The target is a flavin reductase like domain-containing protein from Woeseia sp.

Target sequence: MSKIIATNSMTDTKLLRKYLGKWATGVAVVTCRDNDGLLYGRTINSFSSVSLDPPLVLWSLSKEANSLSVFLDTKYFAINVLSTSQQSIIRHFSSNNHKQFNNIEYTLSSNNNPILIDNLATFQCKAHDVYSCGDHFIIIGEVTRFATTEQTPLIFFNSSYSEVVT

Starting minibinder sequence: NRRRSSEDDEDFIRELRVLVRVAKRQKMSTSEARKLFRRFLKKQGISDPELIEKIIDELIKLVKQ

Backbone model:
Amino acid sequence: MSKIIATNSMTDTKLLRKYLGKWATGVAVVTCRDNDGLLYGRTINSFSSVSLDPPLVLWSLSKEANSLSVFLDTKYFAINVLSTSQQSIIRHFSSNNHKQFNNIEYTLSSNNNPILIDNLATFQCKAHDVYSCGDHFIIIGEVTRFATTEQTPLIFFNSSYSEVVT
Amino acid sequence: NRRRSSEDDEDFIRELRVLVRVAKRQKMSTSEARKLFRRFLKKQGISDPELIEKIIDELIKLVKQ
């Protein structure tokens, strides 16, 4: 047999994830603040543009996620597109302790959301819509402010973090 | 037999209310909503299957209101 056919078998999900890793992406951290003032961050590779008018972006959130309710309930969040200088940030926001900002440099947006230092790009968002899709929610944000730097992008490809080589 | 603080109980209820609200707004099927609630309850440390299903039954009633 010359190719692998996706099935509805649960054993195929690991293979599907591996093949999805062939789509190179950037890496981002979604940051927000809960009603008690606690700060949260979550590393993602699912960021995408949706619309320019109105200015909409999306990301997806696993239904298994720690702090699921915080990200679903927040009015505002920020997308921190990571540069190569931020590679240590990935592991920090991939742990079970998503509230840990003690050793993380950040500023606060006008909505008091954390904005990481040295981002390649930042998109400050107002929550727009949420859609249930299989084992994830799709979260839509309306971009209210955005910024960029001249930093080098952090890349996710083949289940690994890398950078653009010139 | 660990005691939970009143703040931990408030957080637990608040999170459940968010999940119920989202399940209603997104018109999740009963099957999808039950899976969402089951995963959440297990993550909160509730391991008794009978208790989990009883709690889910009540949450589904709230979703269908």

All structures and outcomes described here were predicted by a model, and none was measured in an experiment.

The first step made the substitutions E15N in the binder's first helix and L36F in its second. The starting design had no reliable placement on the target, so neither old residue had known contacts. The variant scored below the start, which remained the working design. It too lacked a dependable pose, leaving no contacts to explain the difference.

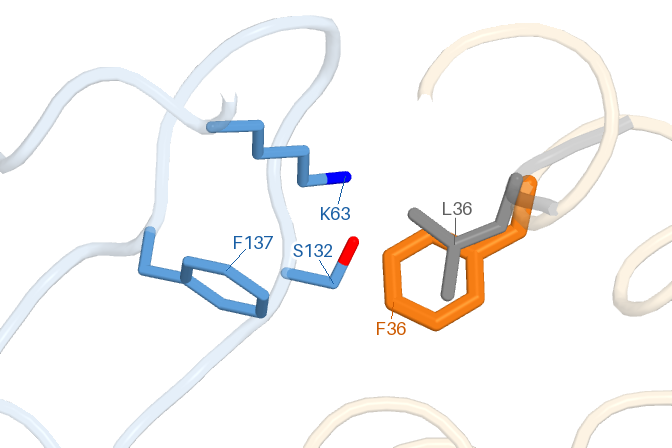
L36F near the target's Lys63, Ser132 and Phe137, with the old binder laid onto the new pose; old side chains are gray, new ones orange and target residues blue. The close-ups each come from a single predicted structure, whose polar contacts are dashed; the discussion ignores those that don't recur across predictions.

Step two tried V18T and L19V, at neighboring first-helix positions with no established contacts. Predicted binding was reduced, and the binder's placement stayed uncertain. Both new residues branch close to the backbone and threonine is polar, so the pair may have cost some helical stability or hydrophobic surface.

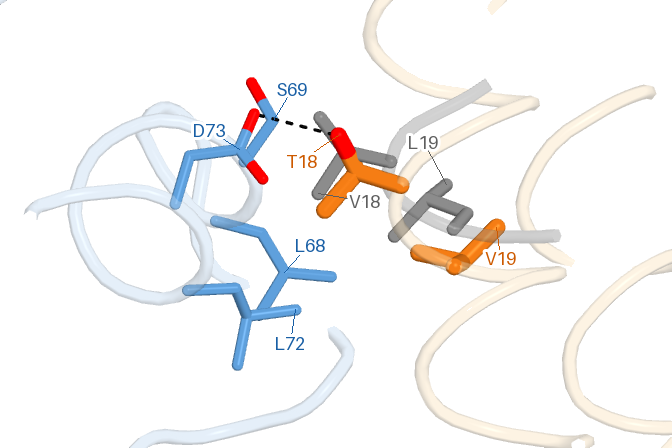
V18T and L19V with the target's Leu68, Ser69, Leu72 and Asp73.

L36F returned in step three with R39H and K43A, all in the second helix and all without known target partners. This variant underperformed the start in silico and could not be placed with confidence. Phe36 had now featured in two setbacks, though never alone.

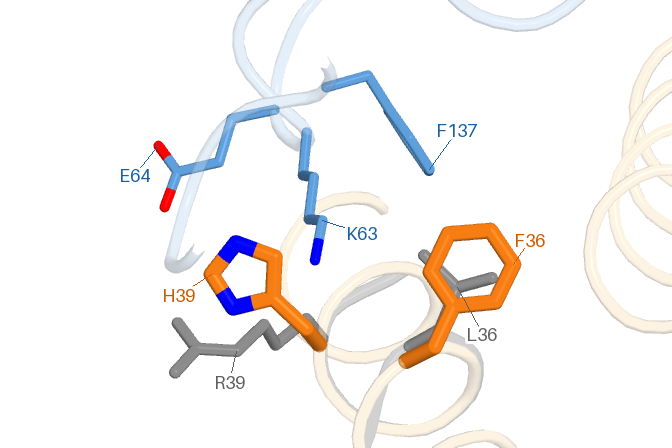
R39H and L36F near the target's Lys63, Glu64 and Phe137, with the old binder laid onto the new pose.

Step four paired R17D with Q26T in the first helix, where the old residues' contacts were likewise unknown. The variant scored far above the start and became the working design. A definite pose emerged, with the binder's Thr26 against the target's Val130 and Tyr131, while Asp17 made no lasting contact. Threonine's compact, partly nonpolar side chain may suit that strand surface, but Asp17 could have helped indirectly by altering the helix's charge.

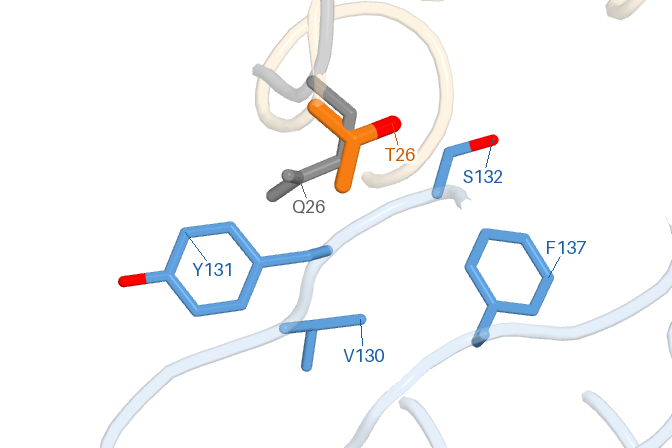
Q26T with the target's Val130, Tyr131, Ser132 and Phe137.

In step five came R25K, R39T and K43Q. The binder's Arg25 had grazed the target's Leu72 and Val130, Arg39 had packed and formed a salt bridge with Glu64, and Lys43 had hydrogen-bonded to the backbone of Glu64 and Ala65. The modelled interface improved, and all three were carried forward. Lys25 made no regular contact, Thr39 still lay against Glu64, and Gln43 kept the bond to its backbone. The salt bridge was evidently dispensable. Shorter, neutral side chains may fit this target loop more easily, although the contacts did not explain the gain.

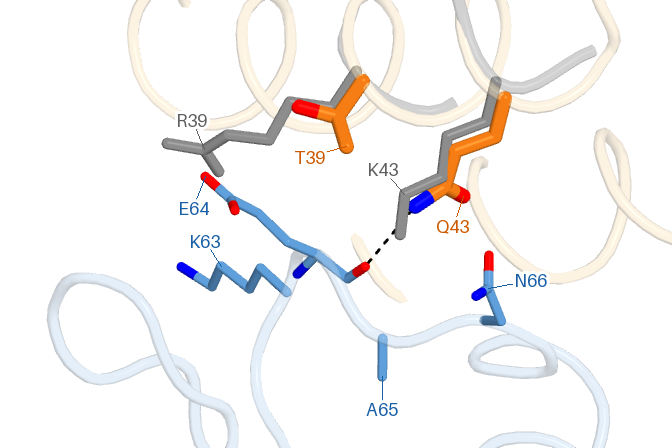
K43Q and R39T with the target's Lys63, Glu64, Ala65 and Asn66.

Step six combined R21E, V22Y and L36I. Arg21 had formed a salt bridge with the target's Asp73, Val22 had rested on its Leu72 and Phe137, and Leu36 on its Lys63 and Phe137. By the model, the variant was far less likely to bind, and it had no trustworthy pose. Glutamate would repel Asp73, tyrosine could crowd valine's hydrophobic site, and isoleucine would reshape the packing at Phe137. Any of these might have been responsible.

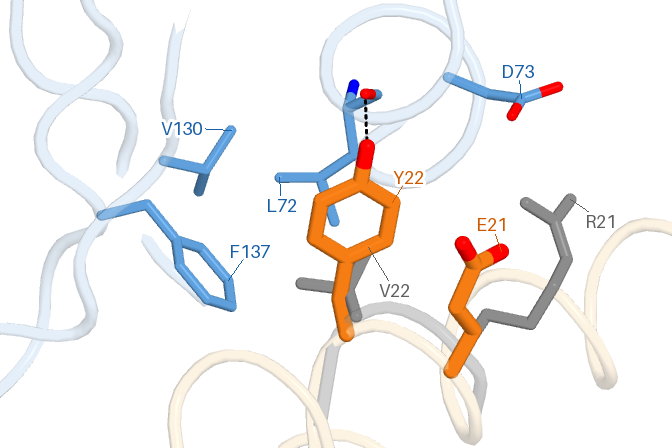
V22Y and R21E with the target's Leu72, Asp73, Val130 and Phe137.

The seventh step introduced E15K, L19F and M28G. On the target, Glu15 had touched Ser69 and Leu19 had touched Leu68, while Met28, in the loop after the binder's first helix, had covered Lys63, Ser132 and Phe137. Predicted binding was greatly reduced, and the model could no longer settle on a pose. Glycine would remove methionine's packing and loosen the loop, and phenylalanine might be too bulky beside Leu68.

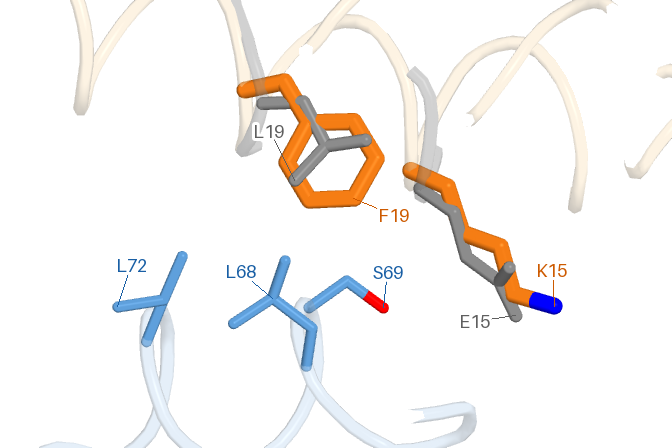
L19F and E15K with the target's Leu68, Ser69 and Leu72.

Step eight tested E15W and E32K, replacing the glutamate against the target's Ser69 and a second-helix glutamate that only brushed its Ser132. The variant scored far below the working design. Trp15 lay across the target's Ser69, Val70 and Asp73 and made a backbone hydrogen bond with Ser69, while Lys32 found no stable partner. The binder's Arg14 also gained contacts with the target's Asn35 and Asp73, and Val18 with Leu72. These additions did not account for the decline, a reminder that more contact need not mean a better design.

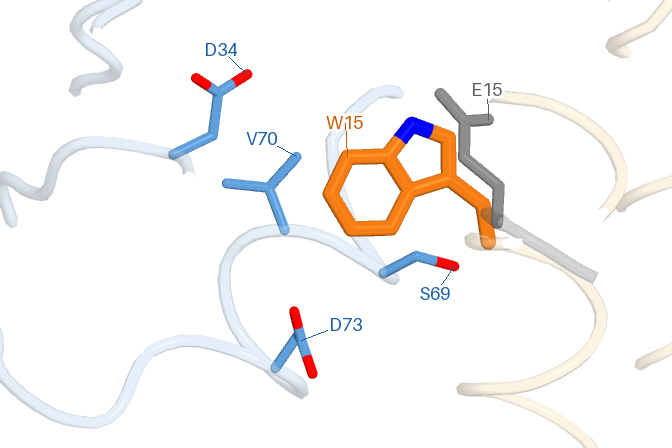
E15W with the target's Asp34, Ser69, Val70 and Asp73.

R21L and Q43L made up step nine. Arg21 had paired with the target's Asp73, and Gln43 had bonded to the backbone of its Glu64. The modelled interface deteriorated sharply. Leu21 had no persistent contact, and Leu43 merely skimmed the target's Glu64, Ala65 and Asn66. Leucine's side chain offers neither charge nor hydrogen bonds, so the loss of one or both polar links was the likely cause.

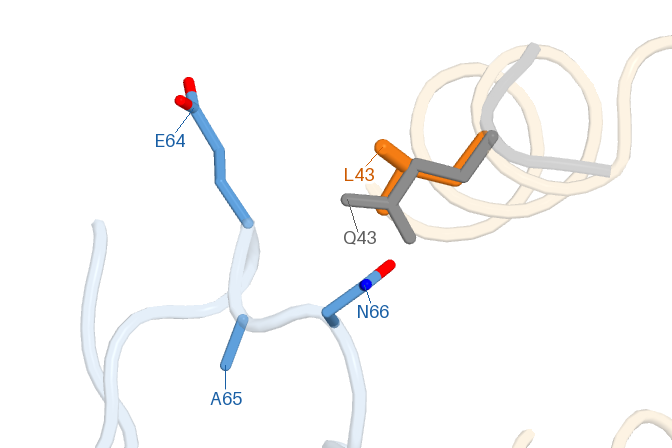
Q43L with the target's Glu64, Ala65 and Asn66.

Step ten brought V18Y and E32R. Val18 had sat against the target's Ser69 and Asp73, with Glu32 just reaching its Ser132. The variant underperformed badly in silico and lost its defined placement. Tyrosine may not have fitted between the binder and target helices. However, both variants with a positive charge at binder position 32 had fared poorly, so that change was also suspect.

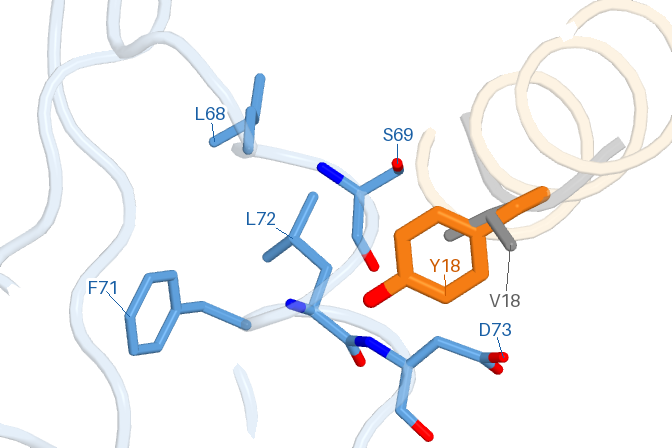
V18Y with the target's Leu68, Ser69, Phe71, Leu72 and Asp73, the variant laid onto the earlier design's pose.

In step eleven, E15K was combined with L59A. Glu15 had been touching the target's Ser69, whereas Leu59, in the third helix, had no regular target contact. This variant was more likely to bind, by the model, and became the working design. Lys15 kept the contact with Ser69, and Ala59 made none. A positive charge may suit a site near the target's acidic residues, though no new salt bridge appeared and L59A could have contributed. The result also pointed to L19F or M28G as the trouble in step seven.

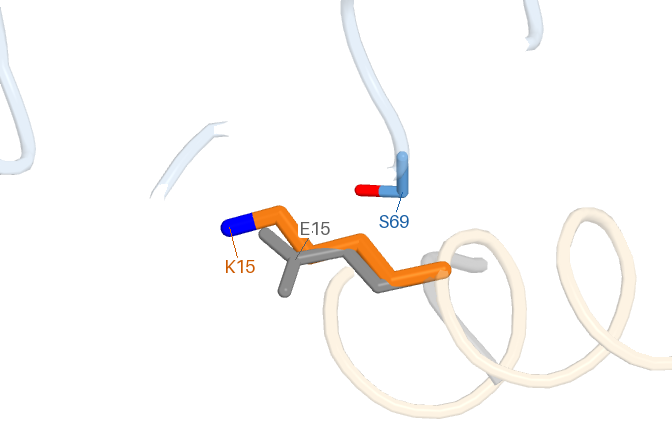
E15K with the target's Ser69.

Step twelve made D9L, D11S and F37I. Of the old residues, only Asp11 had a target neighbor, the similarly charged Asp36. Predicted binding was essentially unchanged, and the working design stayed. None of the new residues held a target contact, and removing the possible repulsion brought no evident benefit.

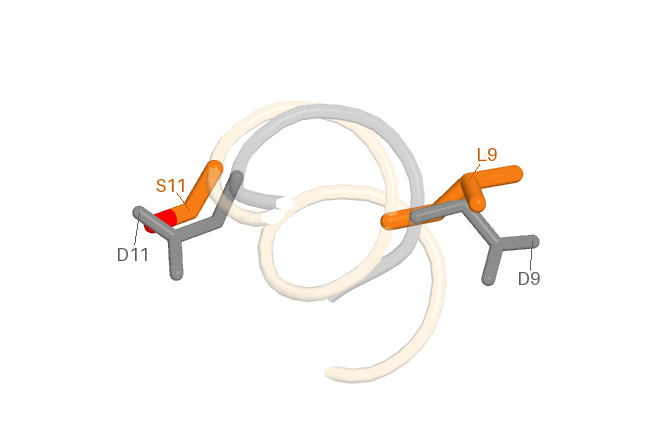
D11S and D9L, with no target residue close enough to draw.

S5T and K61R followed in step thirteen, at positions near the two ends of the binder that did not engage the target. The variant scored about level with the working design and was not kept. Both substitutions were conservative, and neither created an interface contact.

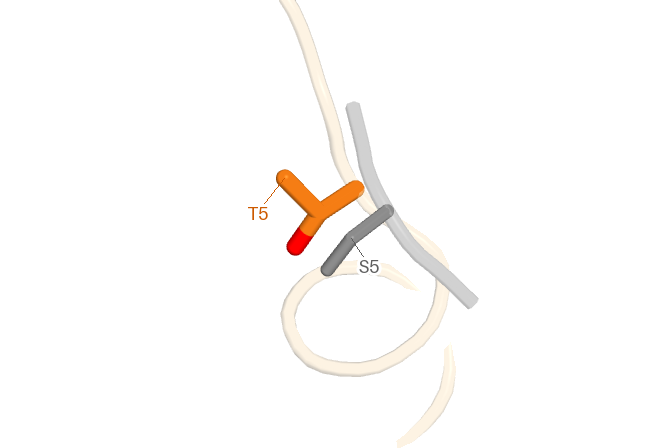
S5T, with no target residue within drawing range.

Step fourteen joined K27R, in the loop after the first helix, to F37I in the second. Neither old residue had a sustained target contact. The modelled interface was about as good as before, so the working design stood. The new residues also stayed clear of the target, and added packing between the binder's Gln43 and the target's Asn66 made no apparent difference.

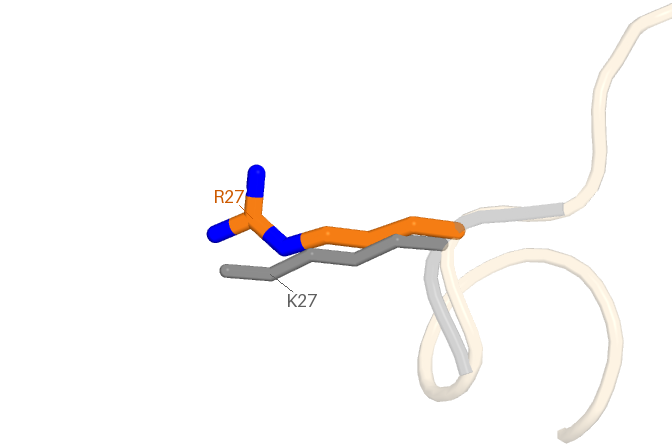
K27R, with no target residue near enough to show.

For step fifteen the substitutions were V18Y, V22R and M28Y. Val18 had contacted the target's Ser69, Leu72 and Asp73, Val22 its Leu72 and Phe137, and Met28 its Lys63 and Phe137. Predicted binding was severely reduced, with no reliable pose remaining. The larger side chains probably overfilled the interface, and arginine would bring a charge into a hydrophobic patch. Tyr18 had now accompanied two such losses, though it was never tested alone.

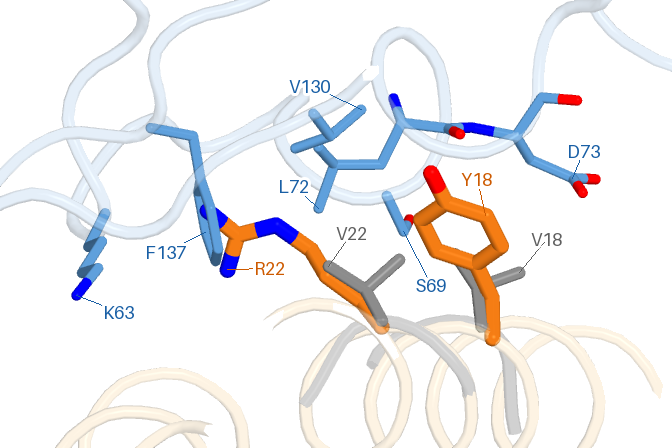
V18Y and V22R with the target's Lys63, Ser69, Leu72, Asp73, Val130 and Phe137, the variant laid onto the earlier design's pose.

Step sixteen tried D11S with A33V and Q65A. Asp11 lay near the target's Asp36, while Ala33 and Gln65 had no target partners. The variant performed much like the working design in silico and was set aside. The new residues made no lasting contacts, although the binder's Thr26 now reached the target's Ser132. Again, the nearby like charges seemed to matter little.

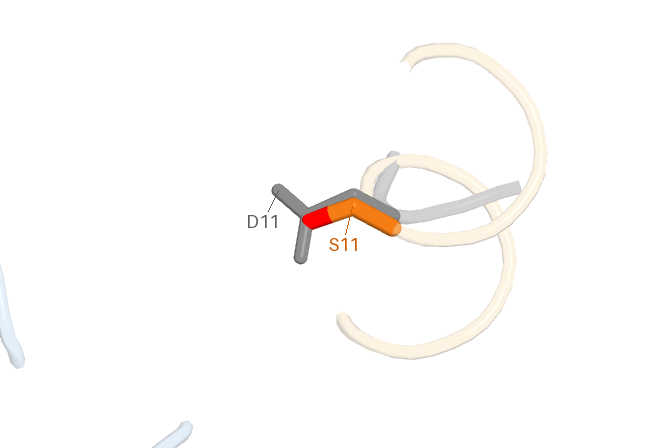
D11S, with no target residue close enough to appear.

In step seventeen, E7A and F12T replaced first-helix residues that had no consistent contact with the target. By the model, binding was about equally likely, and neither was adopted. Both positions remained outside the interface, which probably explained the tolerance, while the binder's Leu19 picked up a contact with the target's Ser69.

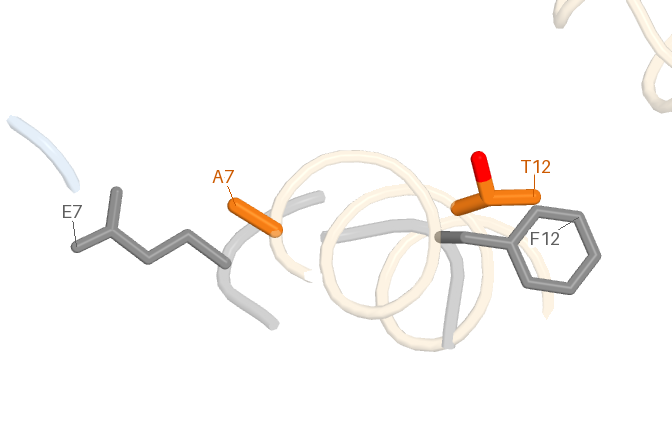
E7A and F12T, with no target residue in drawing range.

Step eighteen made V22L and M28L. Val22 had packed against the target's Leu72 and Phe137, and Met28 against its Lys63 and Phe137. The variant scored below the working design. Leu22 kept valine's partners, but Leu28 lost Phe137 and only grazed the target's Lys63 and Ser132. New contacts from the binder's Thr26 to Phe137 and Gln43 to Asn66 did not compensate. Branched leucine may have lacked methionine's reach, although extra bulk at position 22 could also have hurt.

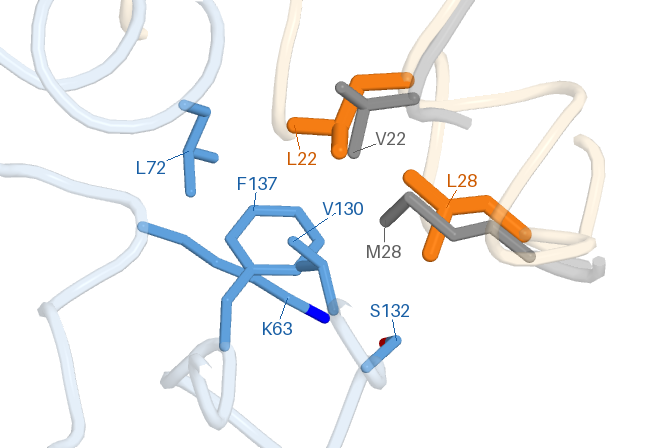
V22L and M28L with the target's Lys63, Leu72, Val130, Ser132 and Phe137.

Step nineteen exchanged acidic residues through D8E and E53D, in the first and third helices, where neither had engaged the target. Predicted binding stayed about the same, and the working design was retained. The replacements preserved charge and formed no target contacts.

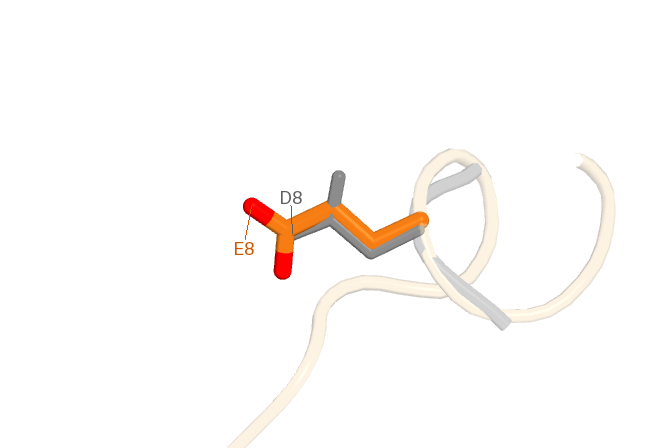
D8E, with no target residue near enough to draw.

The best design was therefore the one from step eleven, carrying E15K, R17D, R25K, Q26T, R39T, K43Q and L59A. It scored far above the start and had a confidently predicted interface.

Final sequence: NRRRSSEDDEDFIRKLDVLVRVAKKTKMSTSEARKLFRTFLKQQGISDPELIEKIIDEAIKLVKQ

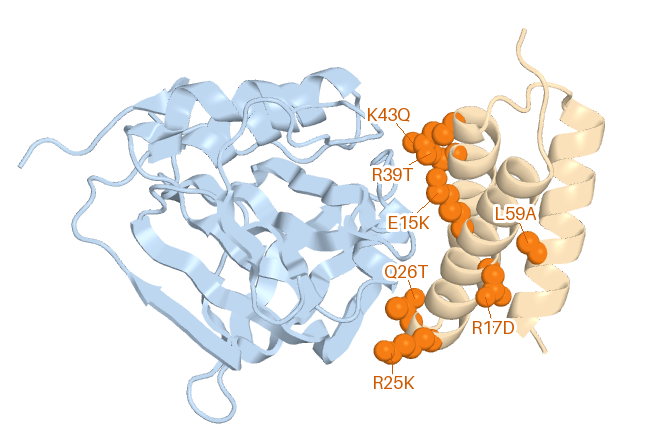
The whole final complex, with the target pale blue, the binder pale orange and side chains that differ from the start as orange spheres.

For this target, the predictions favor a closely fitted nonpolar center. The binder's Val18, Leu19 and Val22 supplied modest aliphatic side chains for the target's Leu68, Ser69, Leu72 and Phe137. Flexible Met28 and nonpolar Leu36 covered the target's Lys63 and Phe137, and compact Thr26 met its Val130 and Tyr131.

Around that center, the predictions favor positive charges facing the target's aspartates, with the binder's Arg21 paired to Asp73 and Arg14 to Asp36, and with Lys15 beside Ser69. Against the target's Glu64 to Asn66 loop they favor neutral polar residues, namely a small Thr39 and a Gln43 that can hydrogen-bond to the Glu64 backbone and to Asn66.

They argue against aromatic bulk at binder positions 15, 18, 19, 22 and 28, against losing Arg21, Met28 or the hydrogen bonding at 43, and possibly against a positive charge at 32. Because the substitutions always came in groups, these preferences are inferences about individual positions.